# Mutating a minibinder against a Crp/Fnr family transcriptional regulator

The target is a Crp/Fnr family transcriptional regulator from Prolixibacteraceae, or possibly one domain of it.

Target sequence: MPLNKLEKCVGCKCMSAPFKKLTNEELIQINRNRVEVNFKKGEIIAKQGALAAHIIYIKSGLVKVYREHANDELILSVENQGKLLGLQALYSKNIYPYSVKAYTDTSVCLHDISTIDSFIHNNAAFSASILHHLNDESLFSYNRMACLTLKQLHGRFADLLLCFSLRLFKRKKFSVPISKKDMAAITNMSQESLSRVIKEFVSEKIIELKGKEITILDFDRVRHLSQVG

Starting binder sequence: SDDDDKKVEDEYGMTLRDQMTFWKNLVFMYEHYDGMAAKDPRDFSPEELERLRRAIREGAKRERYAPLVRRFRRALREIERLR

This is the structural model for those sequences.
């Protein structure tokens, strides 16, 4: 375990796809200044409008990524281990374009932004991987915008269930450490409407709900509702 | 059968039927749907790929899963080429 911990930090399976394109020398460079930080539930990991000295890699935990305007929030995404955040700051004057808050106890790696920038300029495979990553984030944003404006409430909630099951937790049975208020905000519906939709999914045997634990009972129906809703 | 599927339970409590249903829908979203559940083939972890390989191996032992196994094998080959 002790030697494996050191090897995990350099060649670990939780390394993001762009970092897989780095040479061993470049991996040593980025890891030289890497800082691991633990955040407790509810703590702010990055603040919109603050100077961005680091690119954030999530090692473990669940986070909210959101924009702020006055007293309002727009939840952009929910992310967990393996996600790189803050990349947009590289070419927006090193300013974080969104806030990141921990939904659970969260561990991150903070990577020096200037070192990442140097790799973008000097490693074409890394640059291409960063472009693919940013393109995927753009497509995610388009799909989210379409969901929130074109789908009905059941379709929006079905899409959220697929996001939890297929992307975030990677199983049919999972606990959701996200408040009902935030789930309603993510799906752009009132808490009363969300409660009603959840009860309908339970009564129709689409899901089972025990406290915060959701089990998807009829996965094909969830996928169908997400598509046609 | 349900009893046979229950003999092949993974570390998440998913029977073989659950695993087949989970991967059917994930592969569908990868192949046909550029949605919030879609996943970049370059971001599949070694653990996720090994989960898929295990599902393929167990599914291949059963004729009832043959079409899904063929589809999963195609997806796995494509993912591995793109990494």
């Amino acid at each position: 375990m002790p030697l494996n911990k050191l090897e995990k930090c350099v060649g670990c399976k939780c390394m993001s796809a762009p970092f897989k394109k780095l040479t061993n020398e470049e991996l040593i460079q980025i890891n030289r200044n890497r800082v691991e930080v633990n955040f407790k539930k509810g703590e702010i990991i990055a603040k919109q409008g603050a100077l961005a000295a680091h690119i954030i890699y999530i090692k473990s935990g669940l986070v909210k990524v959101y924009r702020e305007h006055a007293n309002d929030e727009l939840i952009l995404s929910v992310e967990n281990q393996g996600k790189l955040l803050g990349l947009q700051a590289l070419y927006s004057k090193n300013i974080y374009p969104y806030s990141v808050k921990a939904y659970t106890d969260t561990s991150v790696c903070l990577h020096d932004i200037s070192t990442i920038d140097s790799f973008i300029h000097n490693n074409a495979a890394f640059s291409a991987s960063i472009l693919h990553h940013l393109n995927d984030e753009s497509l995610f944003s388009y799909n989210r915008m379409a969901c929130l404006t074109l789908k009905q409430l059941h379709g929006r909630f079905a899409d959220l269930l697929l996001c939890f099951s297929l992307r975030l937790f990677k199983r049919k049975k999972f606990s959701v450490p996200i408040s009902k208020k935030d789930m309603a905000a993510i799906t752009n519906m009132s808490q009363e409407s969300l409660s009603r939709v959840i009860k309908e999914f339970v009564s129709e045997k689409i899901i089972e709900l025990k406290g915060k634990e959701i089990t998807i009972l009829d996965f094909d129906r969830v996928r169908h509702l997400s598509q046609v809703g | 059968s349900d009893d046979d599927d229950k003999k092949v339970e993974d570390e998440y409590g998913m029977t073989l039927r659950d695993q087949m249903t989970f991967w059917k829908n994930l592969v569908f979203m990868y192949e046909h749907y550029d949605g919030m559940a879609a996943k970049d083939p370059r971001d599949f972890s070694p653990e996720e790929l090994e989960r898929l390989r295990r599902a393929i191996r167990e599914g291949a032992k059963r004729e009832r899963y043959a079409p899904l196994v063929r589809r999963f094998r195609r997806a796995l080959r494509e993912i591995e080429r793109l990494r």

All structures and binding effects here are predicted by computation; none is measured experimentally.

## Mutant 1

What happens when K39→L replaces a charged loop residue of the starting binder with a hydrophobic one?

Result: Predicted binding is weaker. The binder's K39 lies near the target's K170, so leucine might seem to relieve a repulsion. The mutant has no reliable modelled pose, however, and the contacts leave the loss unexplained. The starting design remains the running best.

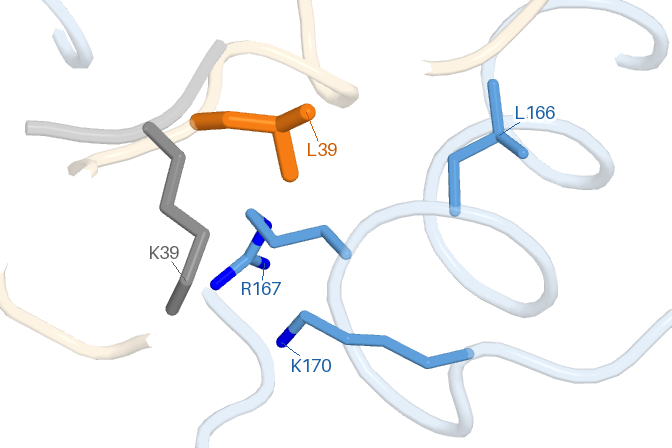
K39→L, with the old side chain in gray, the new one in orange, and target residues L166, R167 and K170 in blue. Dashes in these pictures mark polar contacts in a single prediction; only those that persist from model to model count as bonds in the text.

## Mutant 2

How does the binder respond to two changes of charge in that loop, M36→D and D40→K?

Result: It is a poorer predicted binder. M36 originally rests against the target's F140, R144 and D159, while D40 sits by the target's D136. Lysine could complement D136, but aspartate at 36 would replace a hydrophobic contact with a negative charge near D159. The mutant's placement is uncertain, and the two effects cannot be separated.

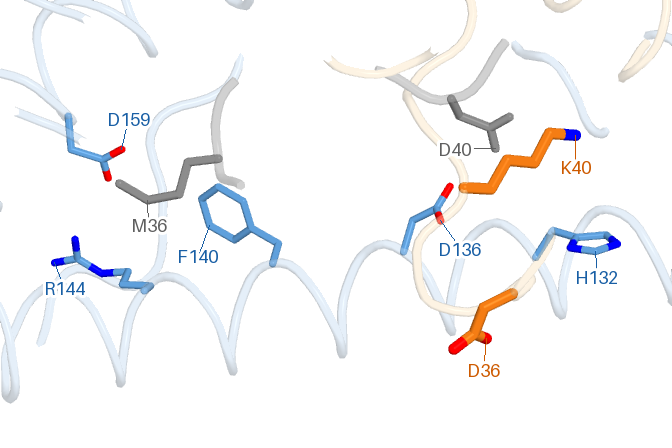
M36→D and D40→K laid onto the earlier pose, with target residues H132, D136, F140, R144 and D159.

## Mutant 3

What about two swaps that both stay hydrophobic, F22→L in helix 2 and M36→I in the loop?

Result: The pair is predicted to weaken binding greatly. The binder's F22 lies against target residues L166, K170 and R171, and M36 reaches the patch around the target's F140. No dependable pose emerges. Shape may matter at either site, since leucine lacks the flat ring and isoleucine is less flexible than methionine.

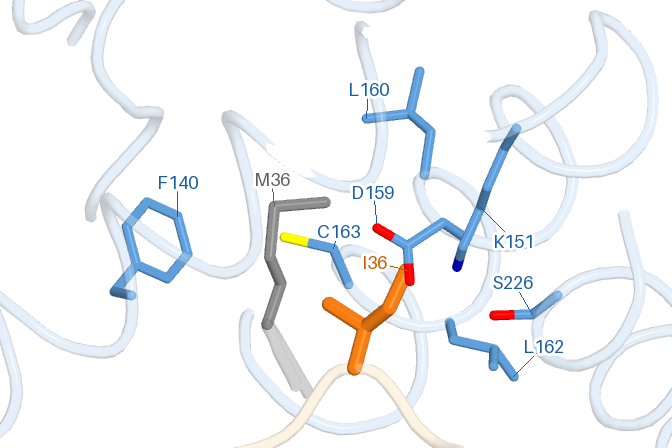
M36→I laid onto the earlier pose, with target residues including F140, D159, L160 and C163.

## Mutant 4

What does R51→M do in helix 3?

Result: This mutant is predicted to bind more weakly. The binder's R51 donates a hydrogen bond to the backbone of the target's K170. Methionine is also long, but its side chain cannot donate that bond. This is a plausible cause, although the new arrangement is uncertain.

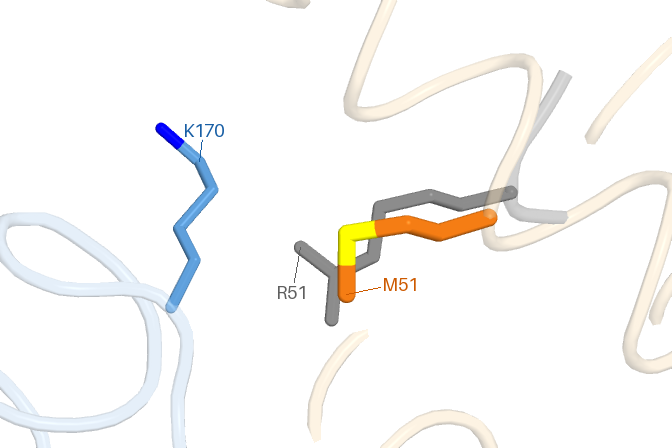
R51→M beside target residue K170.

## Mutant 5

How do Y33→F in the loop and R83→P at the C-terminus fare together?

Result: Predicted binding is much weaker. Y33 only grazes the target's S226. R83 sits near the target's like-charged K20 and makes a backbone hydrogen bond with its K21. Losing the tyrosine hydroxyl or constraining the backbone with proline could matter, but without a trustworthy pose the cause stays open.

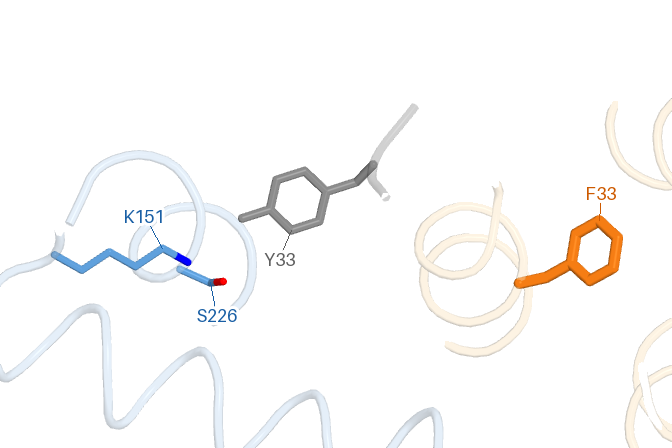
Y33→F laid onto the earlier pose, with target residues K151 and S226.

## Mutant 6

What follows from combining D18→E in helix 2, G35→F in the loop and the terminal R83→E?

Result: The mutant is a far poorer predicted binder, with no well-defined pose. D18 forms a salt bridge with the target's K172, and G35 just brushes its N143. A longer acid might shift the bridge, and a ring might crowd the loop, outweighing any attraction between E83 and the target's K20.

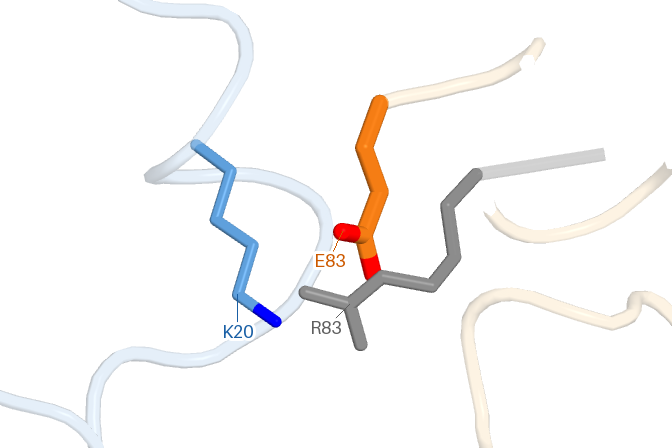
R83→E laid onto the earlier pose, with target residue K20.

## Mutant 7

Does adding an acid to the loop with A38→E help or hurt?

Result: The mutation is predicted to weaken binding. A38 makes only glancing contact with the target's R167, which looks like a possible partner for glutamate. Yet the mutant cannot be placed reliably, and that light contact does not explain the loss.

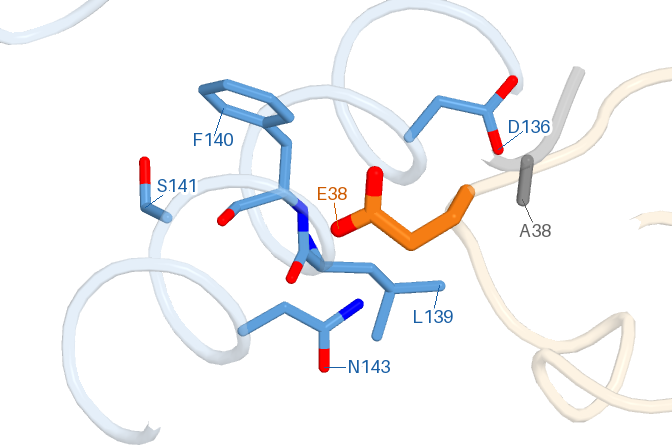
A38→E laid onto the earlier pose, with target residues including D136, F140 and N143.

## Mutant 8

What is the effect of F22→H in helix 2, D34→L in the loop and E48→V in helix 3?

Result: This is expected to be a much weaker binder. Histidine puts a more polar ring where F22 meets the target's L166, and valine cannot keep E48's salt bridge to the target's K170. D34 scarcely reaches the target's N143. The new pose is unresolved, and any of the three could contribute.

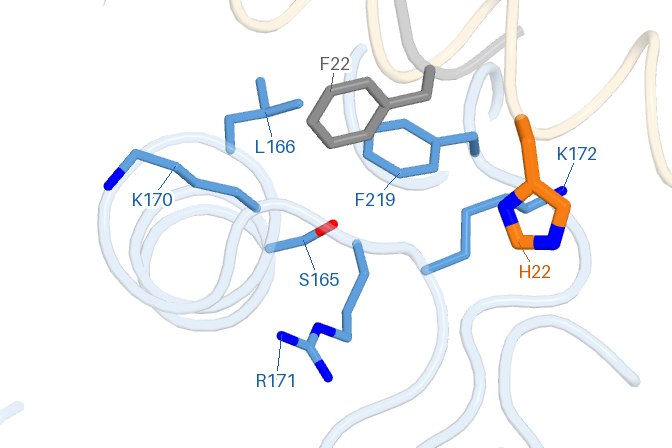
F22→H laid onto the earlier pose, with target residues including L166, K170, R171 and F219.

## Mutant 9

What if two loop acids become leucines, through D34→L and D43→L?

Result: Predicted binding is far weaker, and no convincing pose is found. D34 has little contact to lose, and D43 lies near the target's like-charged D136, so the old contacts do not account for this. Aspartates often stabilize turns, and the loop's shape may depend on one of them.

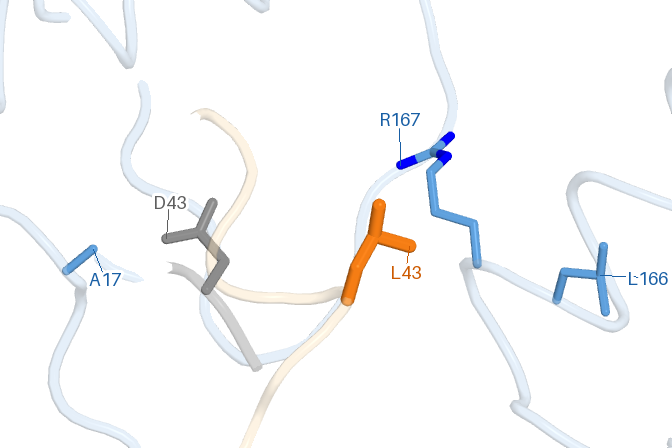
D43→L laid onto the earlier pose, with target residues A17, L166 and R167.

## Mutant 10

How does helix 3 take two aspartates, P46→D and E48→D?

Result: The mutant is a better predicted binder and becomes the running best. Where P46 only skims the target's K13, D46 forms a salt bridge with its K20. D48 keeps the packing and salt bridge that glutamate makes with the target's K170. The added charge pair is a plausible contributor, though neither mutation is tested alone.

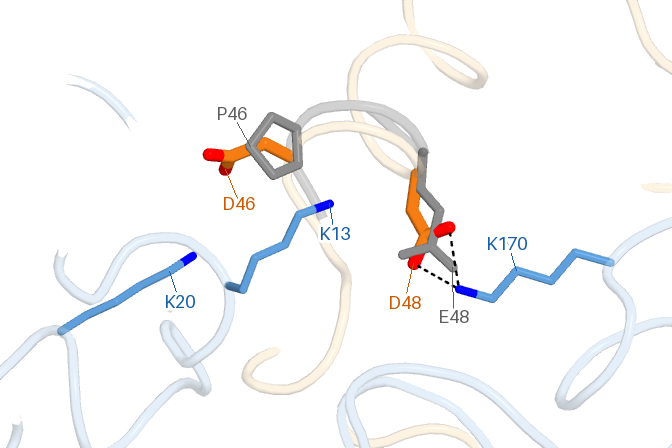
P46→D and E48→D with target residues K13, K20 and K170.

## Mutant 11

What does F22→H do by itself in helix 2 of this running best?

Result: It is predicted to weaken binding sharply. Phenylalanine lies against the target's L166, K170 and R171, whereas the histidine mutant has no secure placement. Leucine and the carbon stems of lysine and arginine offer a nonpolar surface, which probably suits a smaller, polar ring less well.

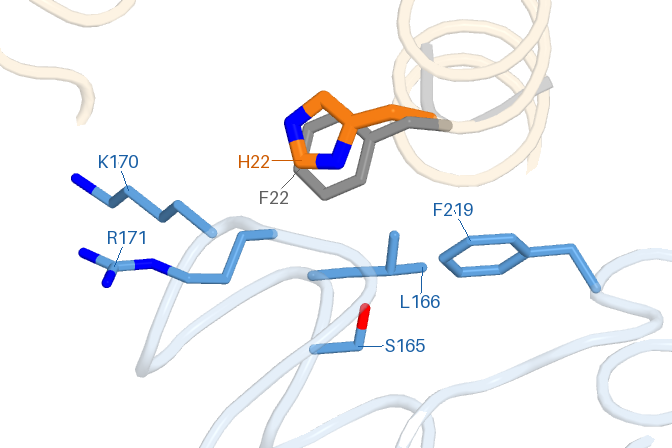
F22→H laid onto the earlier pose, with target residues including L166, K170 and R171.

## Mutant 12

What happens when D40→T makes a loop position neutral but keeps it polar?

Result: The mutant is predicted to bind much more tightly, and T40 is carried forward. D40 presses one negative charge against another, the target's D136. Threonine keeps the contact and adds a hydrogen bond, probably turning repulsion into attraction. Elsewhere, the binder's M14 gains contact with the target's K172, K39 is no longer close to the target's K170, and R83 loses its backbone hydrogen bond.

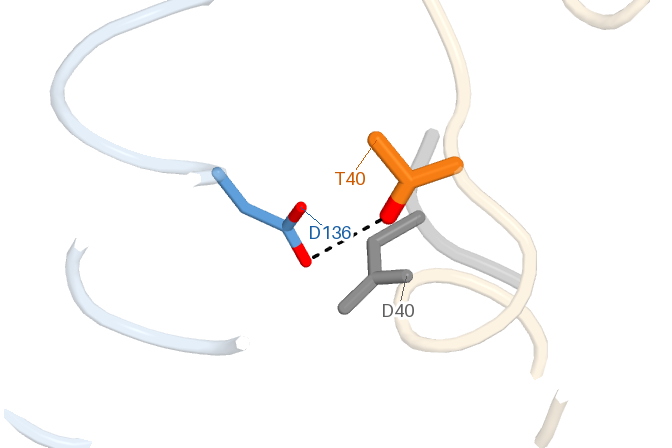
D40→T beside target residue D136.

## Mutant 13

How does a hydrophobic side chain of similar size fare in helix 2, with D18→L?

Result: Predicted binding is much weaker. The binder's D18 both touches the target's K172 and pairs with its charge. Leucine cannot make that salt bridge, and the mutant lacks a reliable pose, suggesting that the bridge helps anchor the helix.

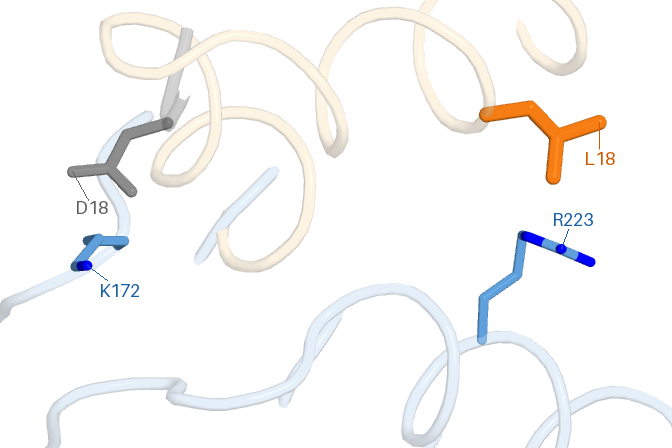
D18→L laid onto the earlier pose, with target residues K172 and R223.

## Mutant 14

What does F22→L do in helix 2 when it is the only mutation?

Result: This is a far poorer predicted binder. Leucine touches the same target residues as phenylalanine: L166, K170, R171 and F219. The binder's N25 gains contact with L166 but loses its hydrogen bond to the target's D220. M36 also loses the target's L160, and K39 again approaches K170. Together with the histidine result, this suggests that the site favors a broad, nonpolar ring.

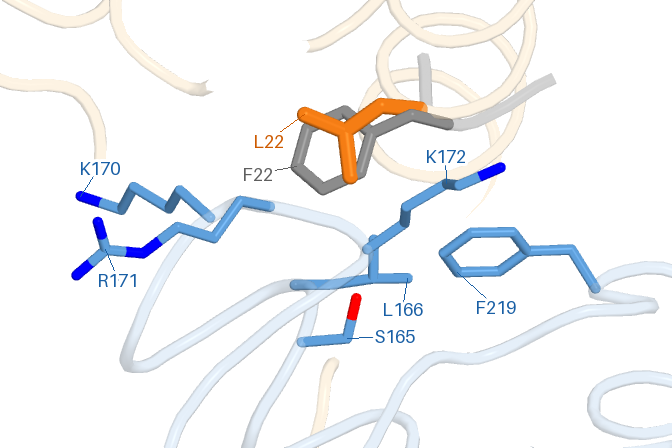
F22→L with target residues including L166, K170, R171 and F219.

## Mutant 15

What comes of R42→A and S45→R in the loop, together with D46→A in helix 3?

Result: The combination is expected to be a much weaker binder. The alanines remove two salt bridges, from R42 to the target's D136 and from D46 to its K20, along with R42's contact with its H132. The new R45 only brushes the target's Y57, Q81 and K170. The lost bridges probably matter, but their separate costs are unknown.

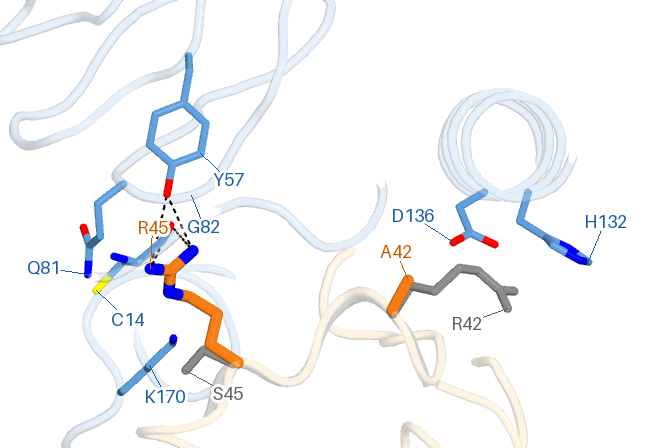
S45→R and R42→A with target residues including Y57, Q81, H132, D136 and K170.

## Mutant 16

How does the loop mutation K39→L fare now that the binder carries T40, D46 and D48?

Result: It is predicted to strengthen binding and joins the running best. K39 hardly meets the target's L166 and R167, whereas leucine settles against R167. The binder's M29, R42 and D43 gain contacts with the target's L166, D136 and K170, respectively, while M14 and M36 lose some. The outcome is the opposite of mutant 1, perhaps because the intervening mutations change how the loop sits.

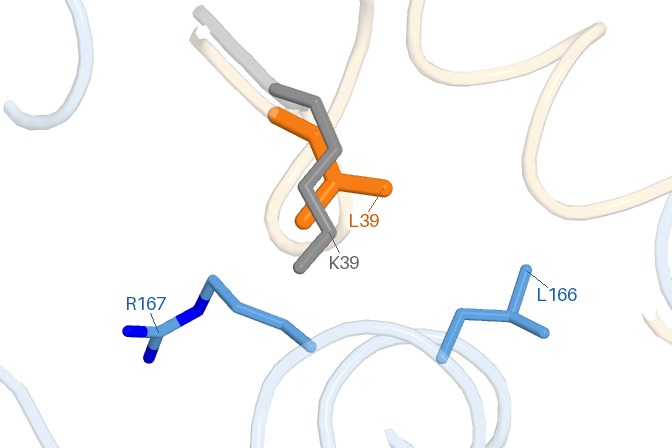
K39→L with target residues L166 and R167.

## Mutant 17

What happens when three side chains shrink, with Y12→F and Y33→G in loops and L26→A in helix 2?

Result: Predicted binding is stronger, and all three are kept. F12 preserves contact with the target's R171, A26 largely withdraws from its L166, and G33 gives up its L139. Meanwhile, the binder's M36 gains the target's F140 and I186, and M14 regains R171, although D34 loses a hydrogen bond to the target's Q227. Less bulk may let M36 seat better, but no single mutation can be credited.

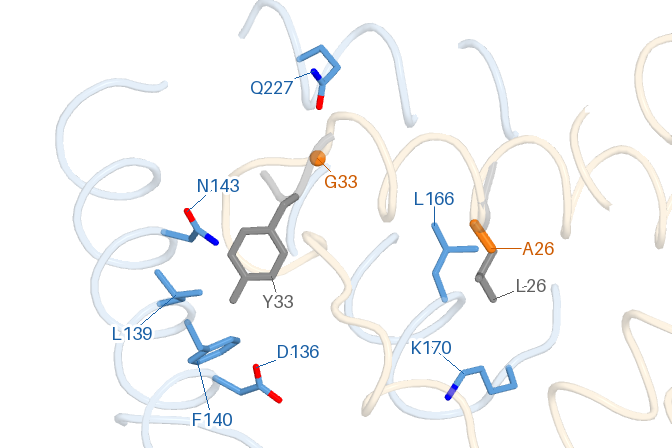
Y33→G and L26→A with target residues including L139, F140, L166 and Q227.

## Mutant 18

What does removing a ring from helix 2 with H32→A do?

Result: Predicted binding is essentially unchanged, and the running best keeps H32. Histidine and alanine both merely graze the target's Q227, so this side chain appears to contribute little.

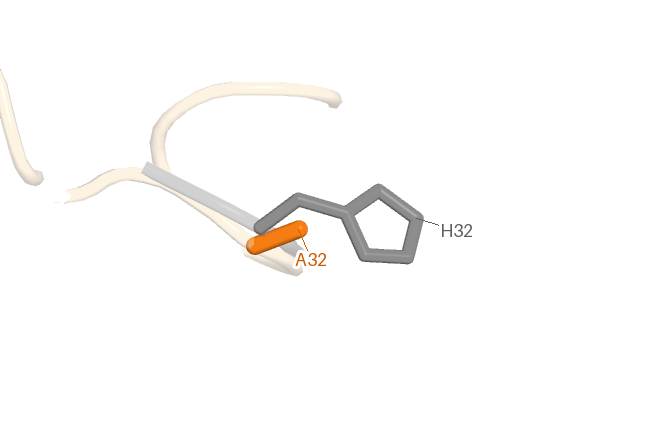
H32→A, with no target residue close enough to be drawn.

## What the predictions favor

The best design overall is mutant 17, which is predicted to bind far more tightly than the start. It carries Y12→F, L26→A, Y33→G, K39→L, D40→T, P46→D and E48→D.

Final binder sequence: SDDDDKKVEDEFGMTLRDQMTFWKNAVFMYEHGDGMAALTPRDFSDEDLERLRRAIREGAKRERYAPLVRRFRRALREIERLR

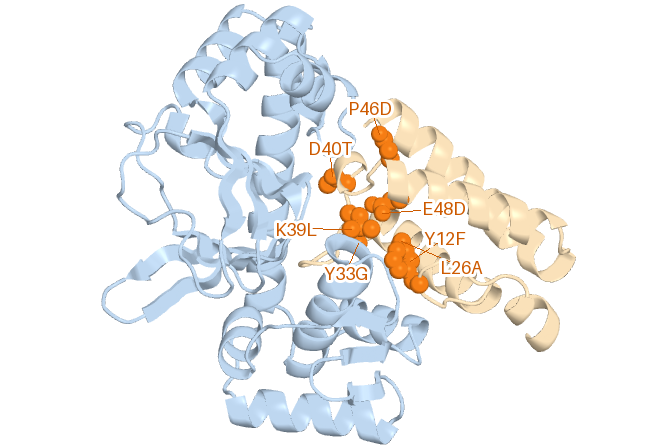
The final complex, with the target in pale blue, the binder in pale orange, and side chains that differ from the start as orange spheres.

In the binder's helix 2, the predictions favor phenylalanine at 22 against the target's L166, K170, R171 and F219, and aspartate at 18 beside its K172. The binder's T21, K24, N25, F28 and M29 extend this face, although no mutant tests them.

In the loop, they favor a small, neutral hydrogen-bonding residue, threonine, at 40 opposite the target's D136. M36 fills a largely hydrophobic patch that includes the target's F140, L160 and I186, though it is changed only alongside other mutations. Leucine at 39 helps only in the later background.

Polar partners complete the modelled interface. Arginine at 51 bonds to the backbone of the target's K170. With less direct support, arginine at 42 suits the target's D136, and aspartates at 46 and 48 suit its K20 and K170.

The predictions argue against a smaller or more polar residue at 22, an acid at 38 or 40, and hydrophobic replacements at 18, at 51, or at 34 and 43 together.